# Mutating a nanobody against an IS607 family transposase

The target was an IS607 family transposase from Microcystis, possibly a single domain of it: MNARYKPGEFAKKINRSIGTLRIWDKNGKLPAHRLPSGHRYYTEEDYYKALSLEQPQIQKKTVIYARVSSAKQKQDLIRQIEALERFCLARGYIIDEVIEEIGGGLNYTRPQFLRLMAMIENQQIGILVIAFKDRLCRFGFEYFEHFLKSHEGKLIVANTQT

Starting nanobody (both chains numbered sequentially, without an antibody scheme): EVQLVESGGGLVQPGGSLRLSCAASGSSSGFFIYAWYRQAPGKGRELVAGIDNGGNTSYADSVKGRFTISRDNAKNTLYLQMNSLRPEDTAVYYCAFLDFIPGGPRIDFYWGQGTLVTVSS

The predicted pose of the binder on its target:
């Protein structure tokens, strides 16, 4: 009657990864039981405890990033942001933050771009919206798109060019 | 590790031309960019031009139409052809290699030692 689940079985039961169980064991949120052999197992009581741990804890942001290359293009930056806000409204995206920057698309050390990369690394971005690919960077767009995707974000380019 | 050695700097009159060279050694298996940066006295380092591993180029607005970046893959050498030079182009010019590290948001920058360009009457 008291079922014992292997880590893989228990991960499936709670719809989580084995990696999540390892983290919870390490940080004490859901310690694994151990057999005399040292093998880990979980119980039905652990299942109900794990349900409490699945409460939503973090909402990822929807972020607009807008960029122009020089201060002479400031009106173009304003128009870029307004167009992106309309794009988001039309699709039901609630914008949490607008990040704007004046800087070259080959300047990978520009401050707001670096801040954006840090936010992505910390999994704070669920949706990133930009006007064109070259608004993010001049070269290496696919590198940063992959980086966002690997940190559970989605990149939306409002103006697709074919 | 990538090593970069610039050459070709010097004194030139306004309206003149100069060609900078950057001999590169080492390799990268991923996406990368070669670039020229410059730093005028008392100012920050600014991008001048870039070329990626596919040959695509980009230029700062201040140099468009006057400067041309190119690569010679056989010699592993980066060039900057500078035409219609102006006094405001006076700076130390740096060759740079930007190595885009797989799996992270990390770009490793490699710098040459710089070559001085002086545009003066």
């Amino acid at each position: 009657m008291n079922a014992r689940y292997k880590p893989g079985e228990f991960a499936k039961k709670i719809n989580r990864s084995i990696g999540t169980l390892r983290i919870w064991d390490k940080n004490g949120k859901l310690p694994a039981h151990r057999l005399p052999s040292g093998h880990r197992y979980y119980t039905e009581e652990d299942y109900y405890k794990a349900l409490s741990l699945e409460q939503p804890q973090i909402q990822k942001k929807t972020v607009i990033y807008a960029r122009v290359s020089s201060a002479k293009q400031k009106q173009d930056l304003i128009r870029q942001i307004e167009a992106l806000e309309r794009f988001c409204l039309a699709r039901g995206y609630i914008i949490d933050e607008v990040i704007e920057e004046i800087g070259g698309g080959l300047n990978y050390t520009r401050p707001q771009f670096l801040r954006l990369m840090a936010m992505i690394e910390n999994q704070q971005i669920g949706i990133l919206v930009i006007a064109f690919k070259d608004r993010l960077c001049r070269f290496g767009f696919e590198y940063f798109e992959h980086f966002l995707k690997s940190h559970e974000g989605k990149l939306i380019v409002a103006n697709t060019q074919t | 590790e990538v090593q970069l050695v610039e050459s070709g700097g010097g004194l030139v009159q306004p309206g003149g031309s100069l060609r900078l060279s950057c001999a590169a050694s080492g390799s990268s298996s991923g996406f990368f960019i070669y670039a020229w940066y410059r730093q005028a006295p008392g100012k920050g380092r600014e991008l001048v031009a870039g070329i990626d591993n596919g040959g695509n180029t980009s230029y700062a607005d201040s140099v468009k139409g006057r400067f041309t970046i190119s690569r010679d893959n056989a010699k592993n050498t980066l060039y900057l052809q500078m035409n219609s030079l102006r006094p405001e182009d006076t700076a130390v010019y740096y060759c740079a290699f930007l190595d885009f590290i797989p799996g992270g948001p990390r770009i490793d920058f490699y710098w040459g030692q710089g070559t001085l360009v002086t545009v003066s009457s």

All structures and binding outcomes here were predicted by computation, not measured.

## 1. Arg106→Gln

In the nanobody's CDR3 loop, Arg106 made a backbone hydrogen bond to target Tyr143. With glutamine there, computed binding was essentially unchanged, and the starting design remained the current lead. The bond survived, probably because it did not depend on the side chain.

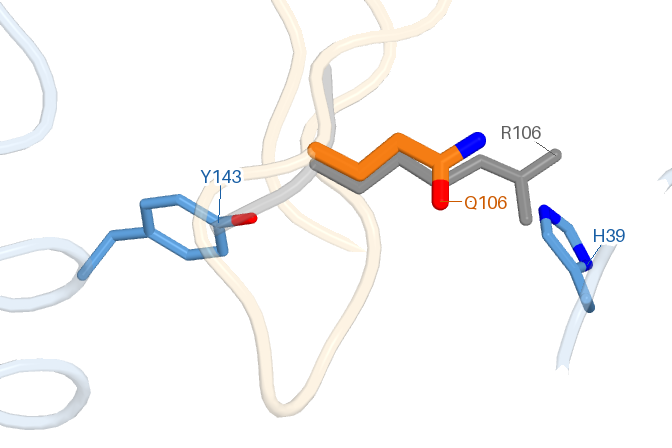
Arg106→Gln near target His39 and Tyr143, with the old side chain gray, the new one orange and target residues blue. Dashes in these pictures mark polar contacts in a single prediction; only those that persist from model to model count as bonds in the text.

## 2. Pro105→Leu

Pro105, also in CDR3, rested against Met117 and Phe147 on the target's helices. Leucine sent computed binding sharply down and was dropped. No reliable bound arrangement emerged. Both residues are hydrophobic, so proline's compact ring or its restraint on the backbone may have mattered.

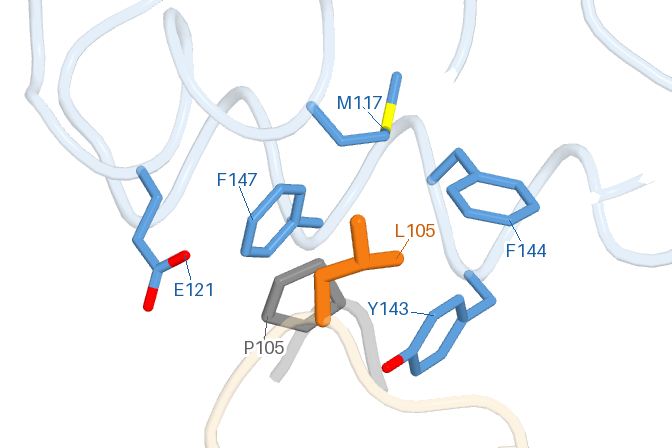
Pro105→Leu with target Met117, Glu121, Tyr143, Phe144 and Phe147.

## 3. Phe100→Val

Phe100 of CDR3 lay against the target's aromatic Tyr108, Tyr143 and Phe144. The predicted effect of valine was strongly negative, so phenylalanine stayed. The complex could not be modelled confidently, perhaps because a short, branched side chain could not span those rings.

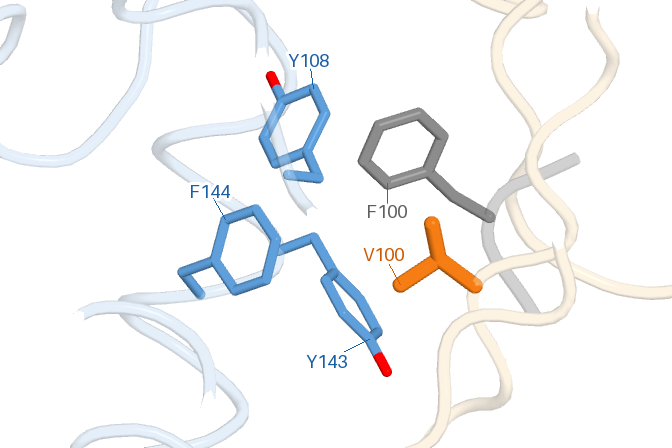
Phe100→Val with target Tyr108, Tyr143 and Phe144.

## 4. Pro102→Asp

Pro102 in CDR3 had no consistent contact with the target. Computed binding went down with aspartate, which was not kept.

Asp102 grazed target Pro7 and His39, while binder Phe31 gained contact with target Tyr143 and binder Pro105 with target Glu121. However, binder Ser58 lost its packing against target Arg138, and binder Arg106 its backbone bond to Tyr143. Removing proline may have reshaped the loop and shifted the whole nanobody.

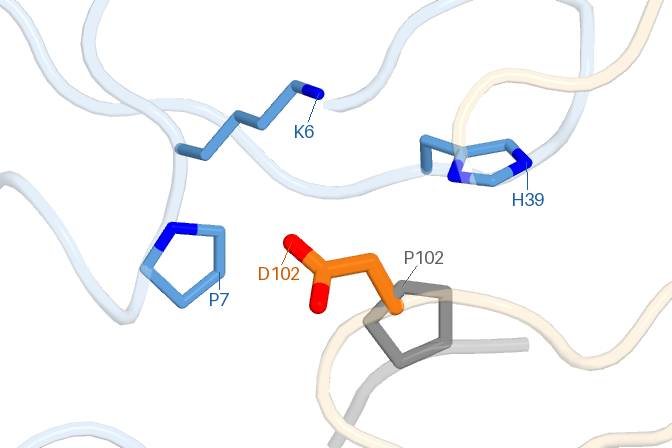
Pro102→Asp with target Lys6, Pro7 and His39.

## 5. Asp52→Glu

Asp52, in CDR2, only brushed target Phe139. Glutamate raised computed binding, and this design became the current lead.

Glu52 settled against the Phe139 ring, plausibly because its extra methylene added reach and nonpolar surface without changing the charge. Nearby, a hydrogen bond from binder Ser58 to target Arg138 gave way to one from the backbone of binder Thr57.

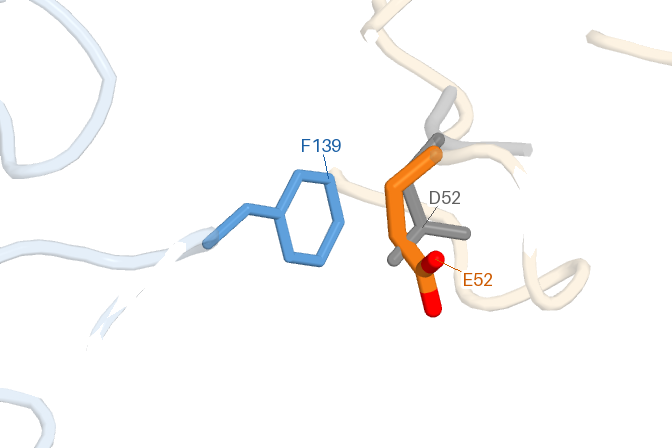
Asp52→Glu with target Phe139.

## 6. Asn56→Trp

In the current lead, CDR2's Asn56 also leaned on target Phe139. Tryptophan had a large negative predicted effect and was discarded. Despite its size, it made only marginal contact with Phe139, suggesting that the bulky indole could not fit where asparagine had.

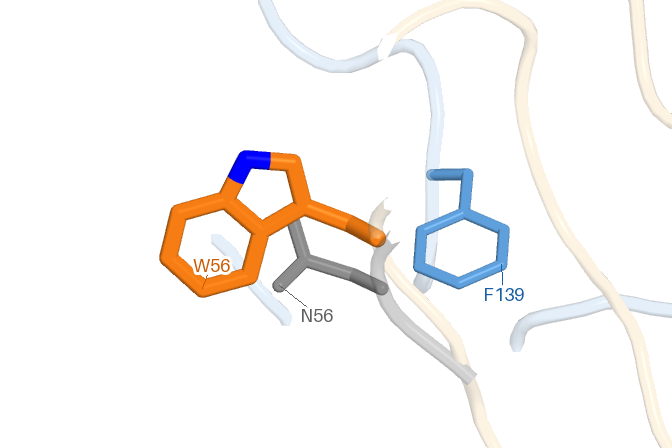
Asn56→Trp with target Phe139.

## 7. Phe100→Ser

This design put serine in place of the CDR3 ring that met target Tyr108, Tyr143 and Phe144. Computed binding fell steeply, and the current lead stood. The nanobody had no dependable placement; a small polar residue presumably left that aromatic cluster unfilled.

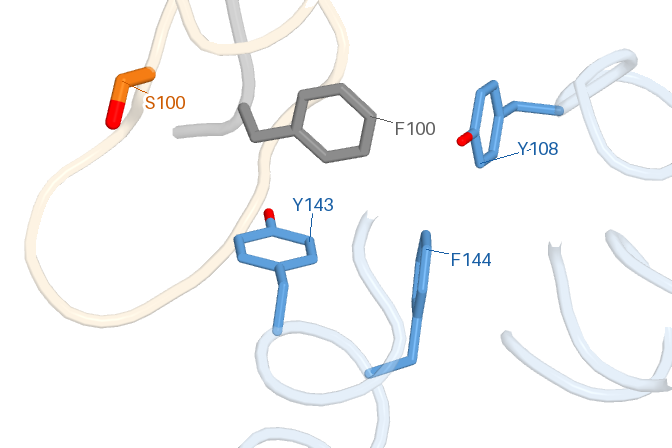
Phe100→Ser, overlaid on the earlier pose, with target Tyr108, Tyr143 and Phe144.

## 8. Phe100→Glu

Glutamate next replaced Phe100 in its seat among the same target rings. The predicted effect was heavily negative, so it was set aside. No convincing complex formed in the model. Glutamate offered more length than serine, but its charge was probably costly to bury in a hydrophobic site.

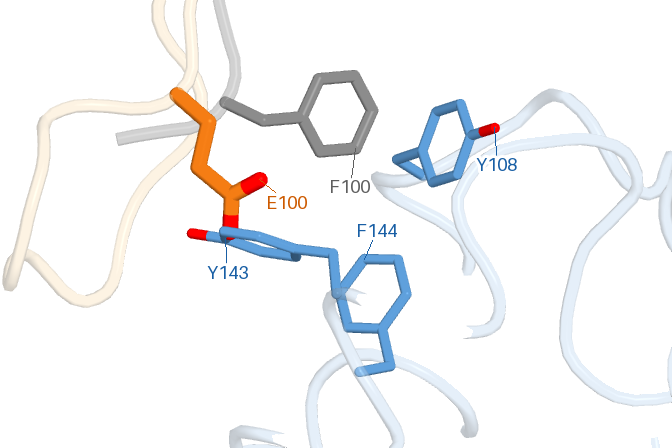
Phe100→Glu, overlaid on the earlier pose, with target Tyr108, Tyr143 and Phe144.

## 9. Phe31→Leu

Phe31 of CDR1 covered Phe139 and Gly140 in a target loop. With leucine, computed binding dropped a long way, and Phe31 was retained. The binding mode became uncertain. A flat ring can lie closely over the backbone exposed at a glycine, a fit that branched leucine likely could not match.

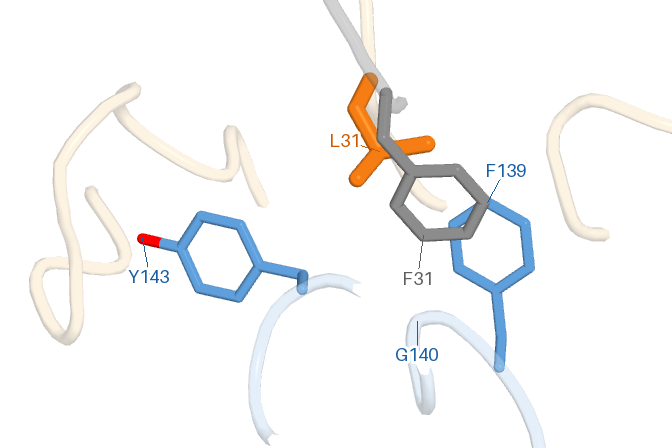
Phe31→Leu with target Phe139, Gly140 and Tyr143.

## 10. Gly50→Ala

Gly50 in CDR2 made only glancing contact with target Phe139. Alanine had a positive predicted effect and joined Glu52 in the current lead.

Ala50 lightly touched both Leu106 and Phe139 of the target. Such faint contacts did not fully explain the gain, though the methyl group may have filled a small gap or steadied the backbone.

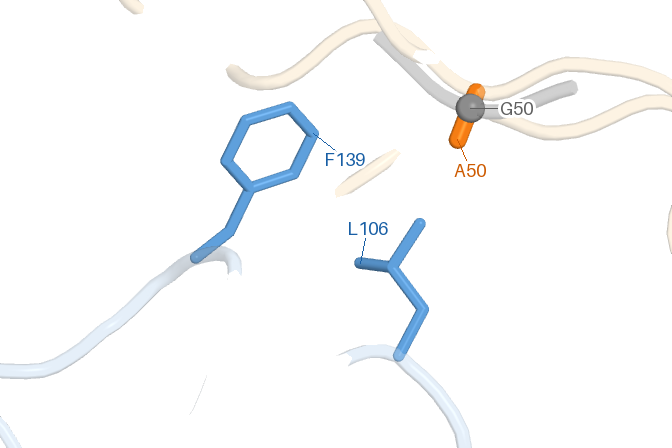
Gly50→Ala with target Leu106 and Phe139.

## 11. Ser58→Gly

Ser58 of CDR2 sat against target Arg138 and Phe139. Computed binding went far down with glycine, leaving the current lead in place.

Gly58 merely skimmed those residues and target Leu106. Binder Pro105 and Phe109 picked up contacts with target Glu121 and Thr109, respectively, without making up the loss. Removing the side chain probably loosened both the packing and the backbone.

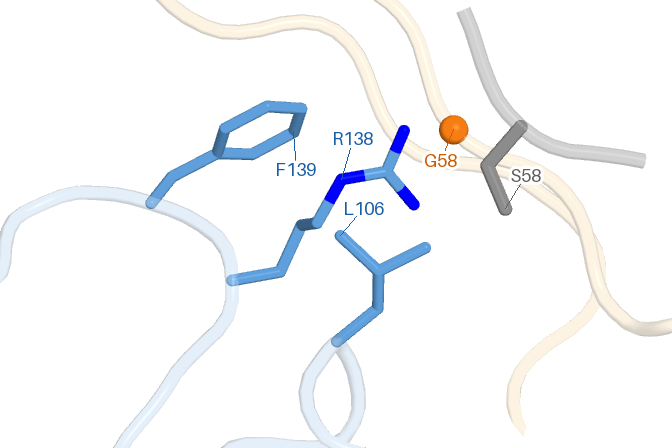
Ser58→Gly with target Leu106, Arg138 and Phe139.

## 12. Ile33→Leu

Ile33, in CDR1, bridged target Tyr108 and Phe139. Its isomer leucine had a strongly negative predicted effect and was not adopted. The model gave no trustworthy docking. Since size and hydrophobicity hardly changed, the position of the side chain's branch seemed to matter.

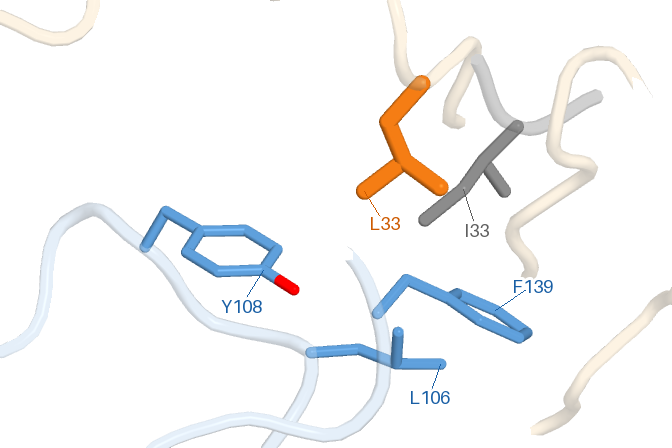
Ile33→Leu with target Leu106, Tyr108 and Phe139.

## 13. Leu98→Arg

CDR3's Leu98 pressed against target Tyr108. Arginine brought a large fall in computed binding, so leucine remained. The nanobody could not be positioned with confidence. Arginine can stack on tyrosine, but here its length and charge probably disrupted a close hydrophobic fit.

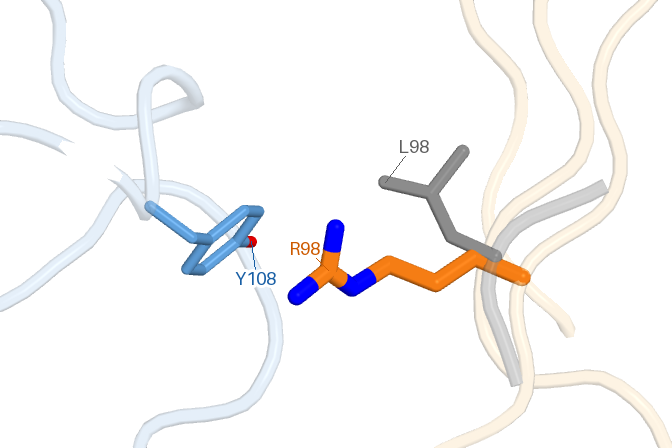
Leu98→Arg, overlaid on the earlier pose, with target Tyr108.

## 14. Phe100→Tyr

This mutation added a hydroxyl to the CDR3 ring nestled among target Tyr108, Tyr143 and Phe144. Computed binding declined sharply, and phenylalanine was kept. Again no reliable complex emerged. Together with valine, serine and glutamate, tyrosine suggested a site that needed a full nonpolar ring and lacked room or a partner for a polar tip.

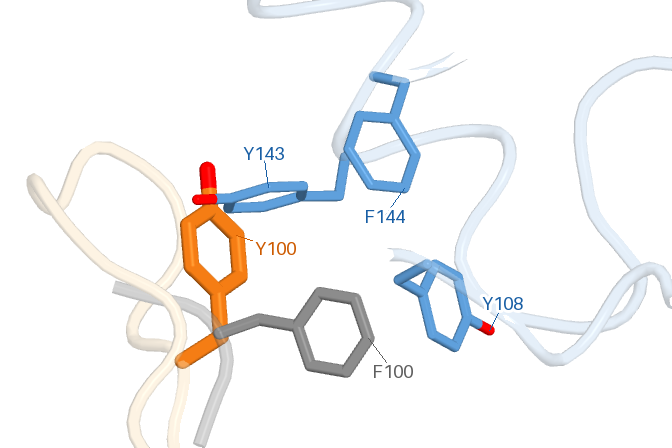
Phe100→Tyr, overlaid on the earlier pose, with target Tyr108, Tyr143 and Phe144.

## 15. Ile101→Pro

Ile101 in CDR3 hydrogen-bonded through its backbone to target Tyr143. The predicted effect of proline was large and negative, and it was not carried forward.

Pro101 kept that bond, and binder Phe109 gained contact with target Thr109, but binder Arg106 lost its own backbone bond to Tyr143. Proline's rigidity may have bent the loop out of register.

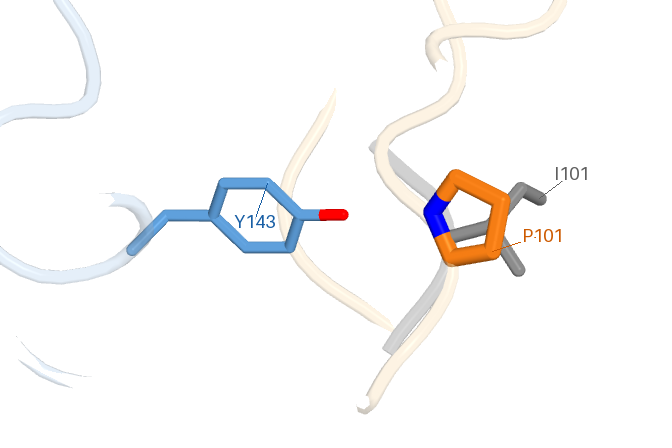
Ile101→Pro with target Tyr143.

## 16. Ile107→Val

Ile107 of CDR3 lay alongside target Tyr108. Valine lowered computed binding, so the current lead was unchanged. Val107 still met Tyr108, so the contacts alone did not explain the drop; having one fewer carbon may have made the fit less snug.

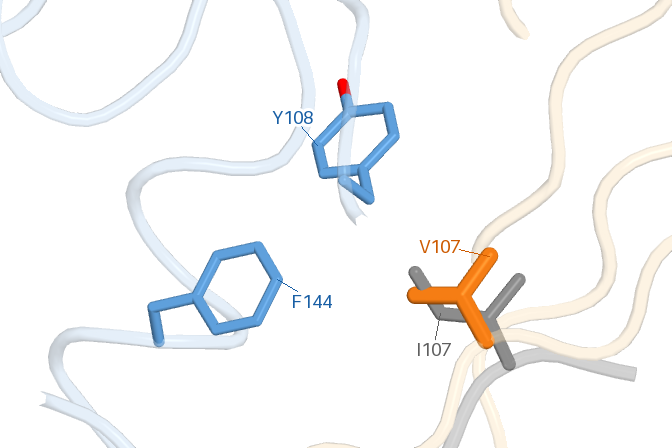
Ile107→Val with target Tyr108 and Phe144.

## What this target wants from a binder

The best design carried Asp52→Glu and Gly50→Ala. Its computed binding was far above the starting design's, and its interface was modelled with confidence.

Final sequence: EVQLVESGGGLVQPGGSLRLSCAASGSSSGFFIYAWYRQAPGKGRELVAAIENGGNTSYADSVKGRFTISRDNAKNTLYLQMNSLRPEDTAVYYCAFLDFIPGGPRIDFYWGQGTLVTVSS

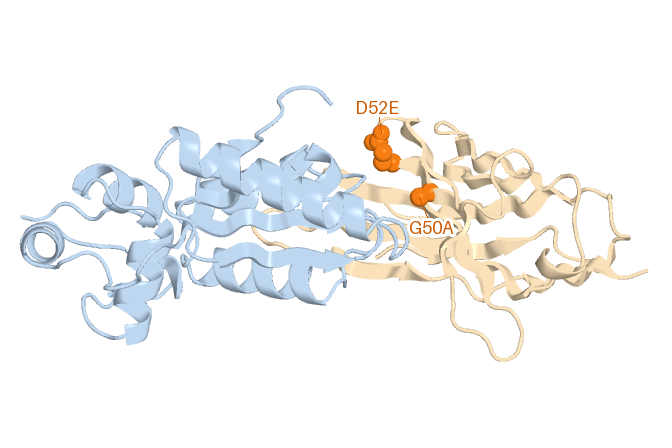
The final complex, with the target pale blue, the nanobody pale orange and the mutated Ala50 and Glu52 side chains as orange spheres.

The predictions favored closely fitted hydrophobic side chains on a largely aromatic target surface. The nanobody's Phe100 met target Tyr108, Tyr143 and Phe144, and no replacement tried was tolerated. Binder Leu98, Ile107 and Ile33 added nonpolar packing around Tyr108, while framework Leu47, which was never varied, met target Leu106.

Around target Phe139, the predictions favored a flat ring at binder position 31, isoleucine at 33, and the modestly sized Asn56 and Ser58. Both gains came here, each from adding a single carbon, at binder positions 50 and 52.

CDR3 also appeared to need its shape, which set Pro105 against target Met117 and Phe147 and let the backbones of Ile101, Gly104 and Arg106 bond to target Tyr143. Binder position 106 accepted glutamine as readily as arginine.

The predictions argued against removing the CDR3 prolines or adding one at 101, placing charge at 98 or 100, adding a bulky ring at 56, and trimming side chains already in contact. Even mutations as conservative as Ile33→Leu and Phe100→Tyr carried large predicted costs.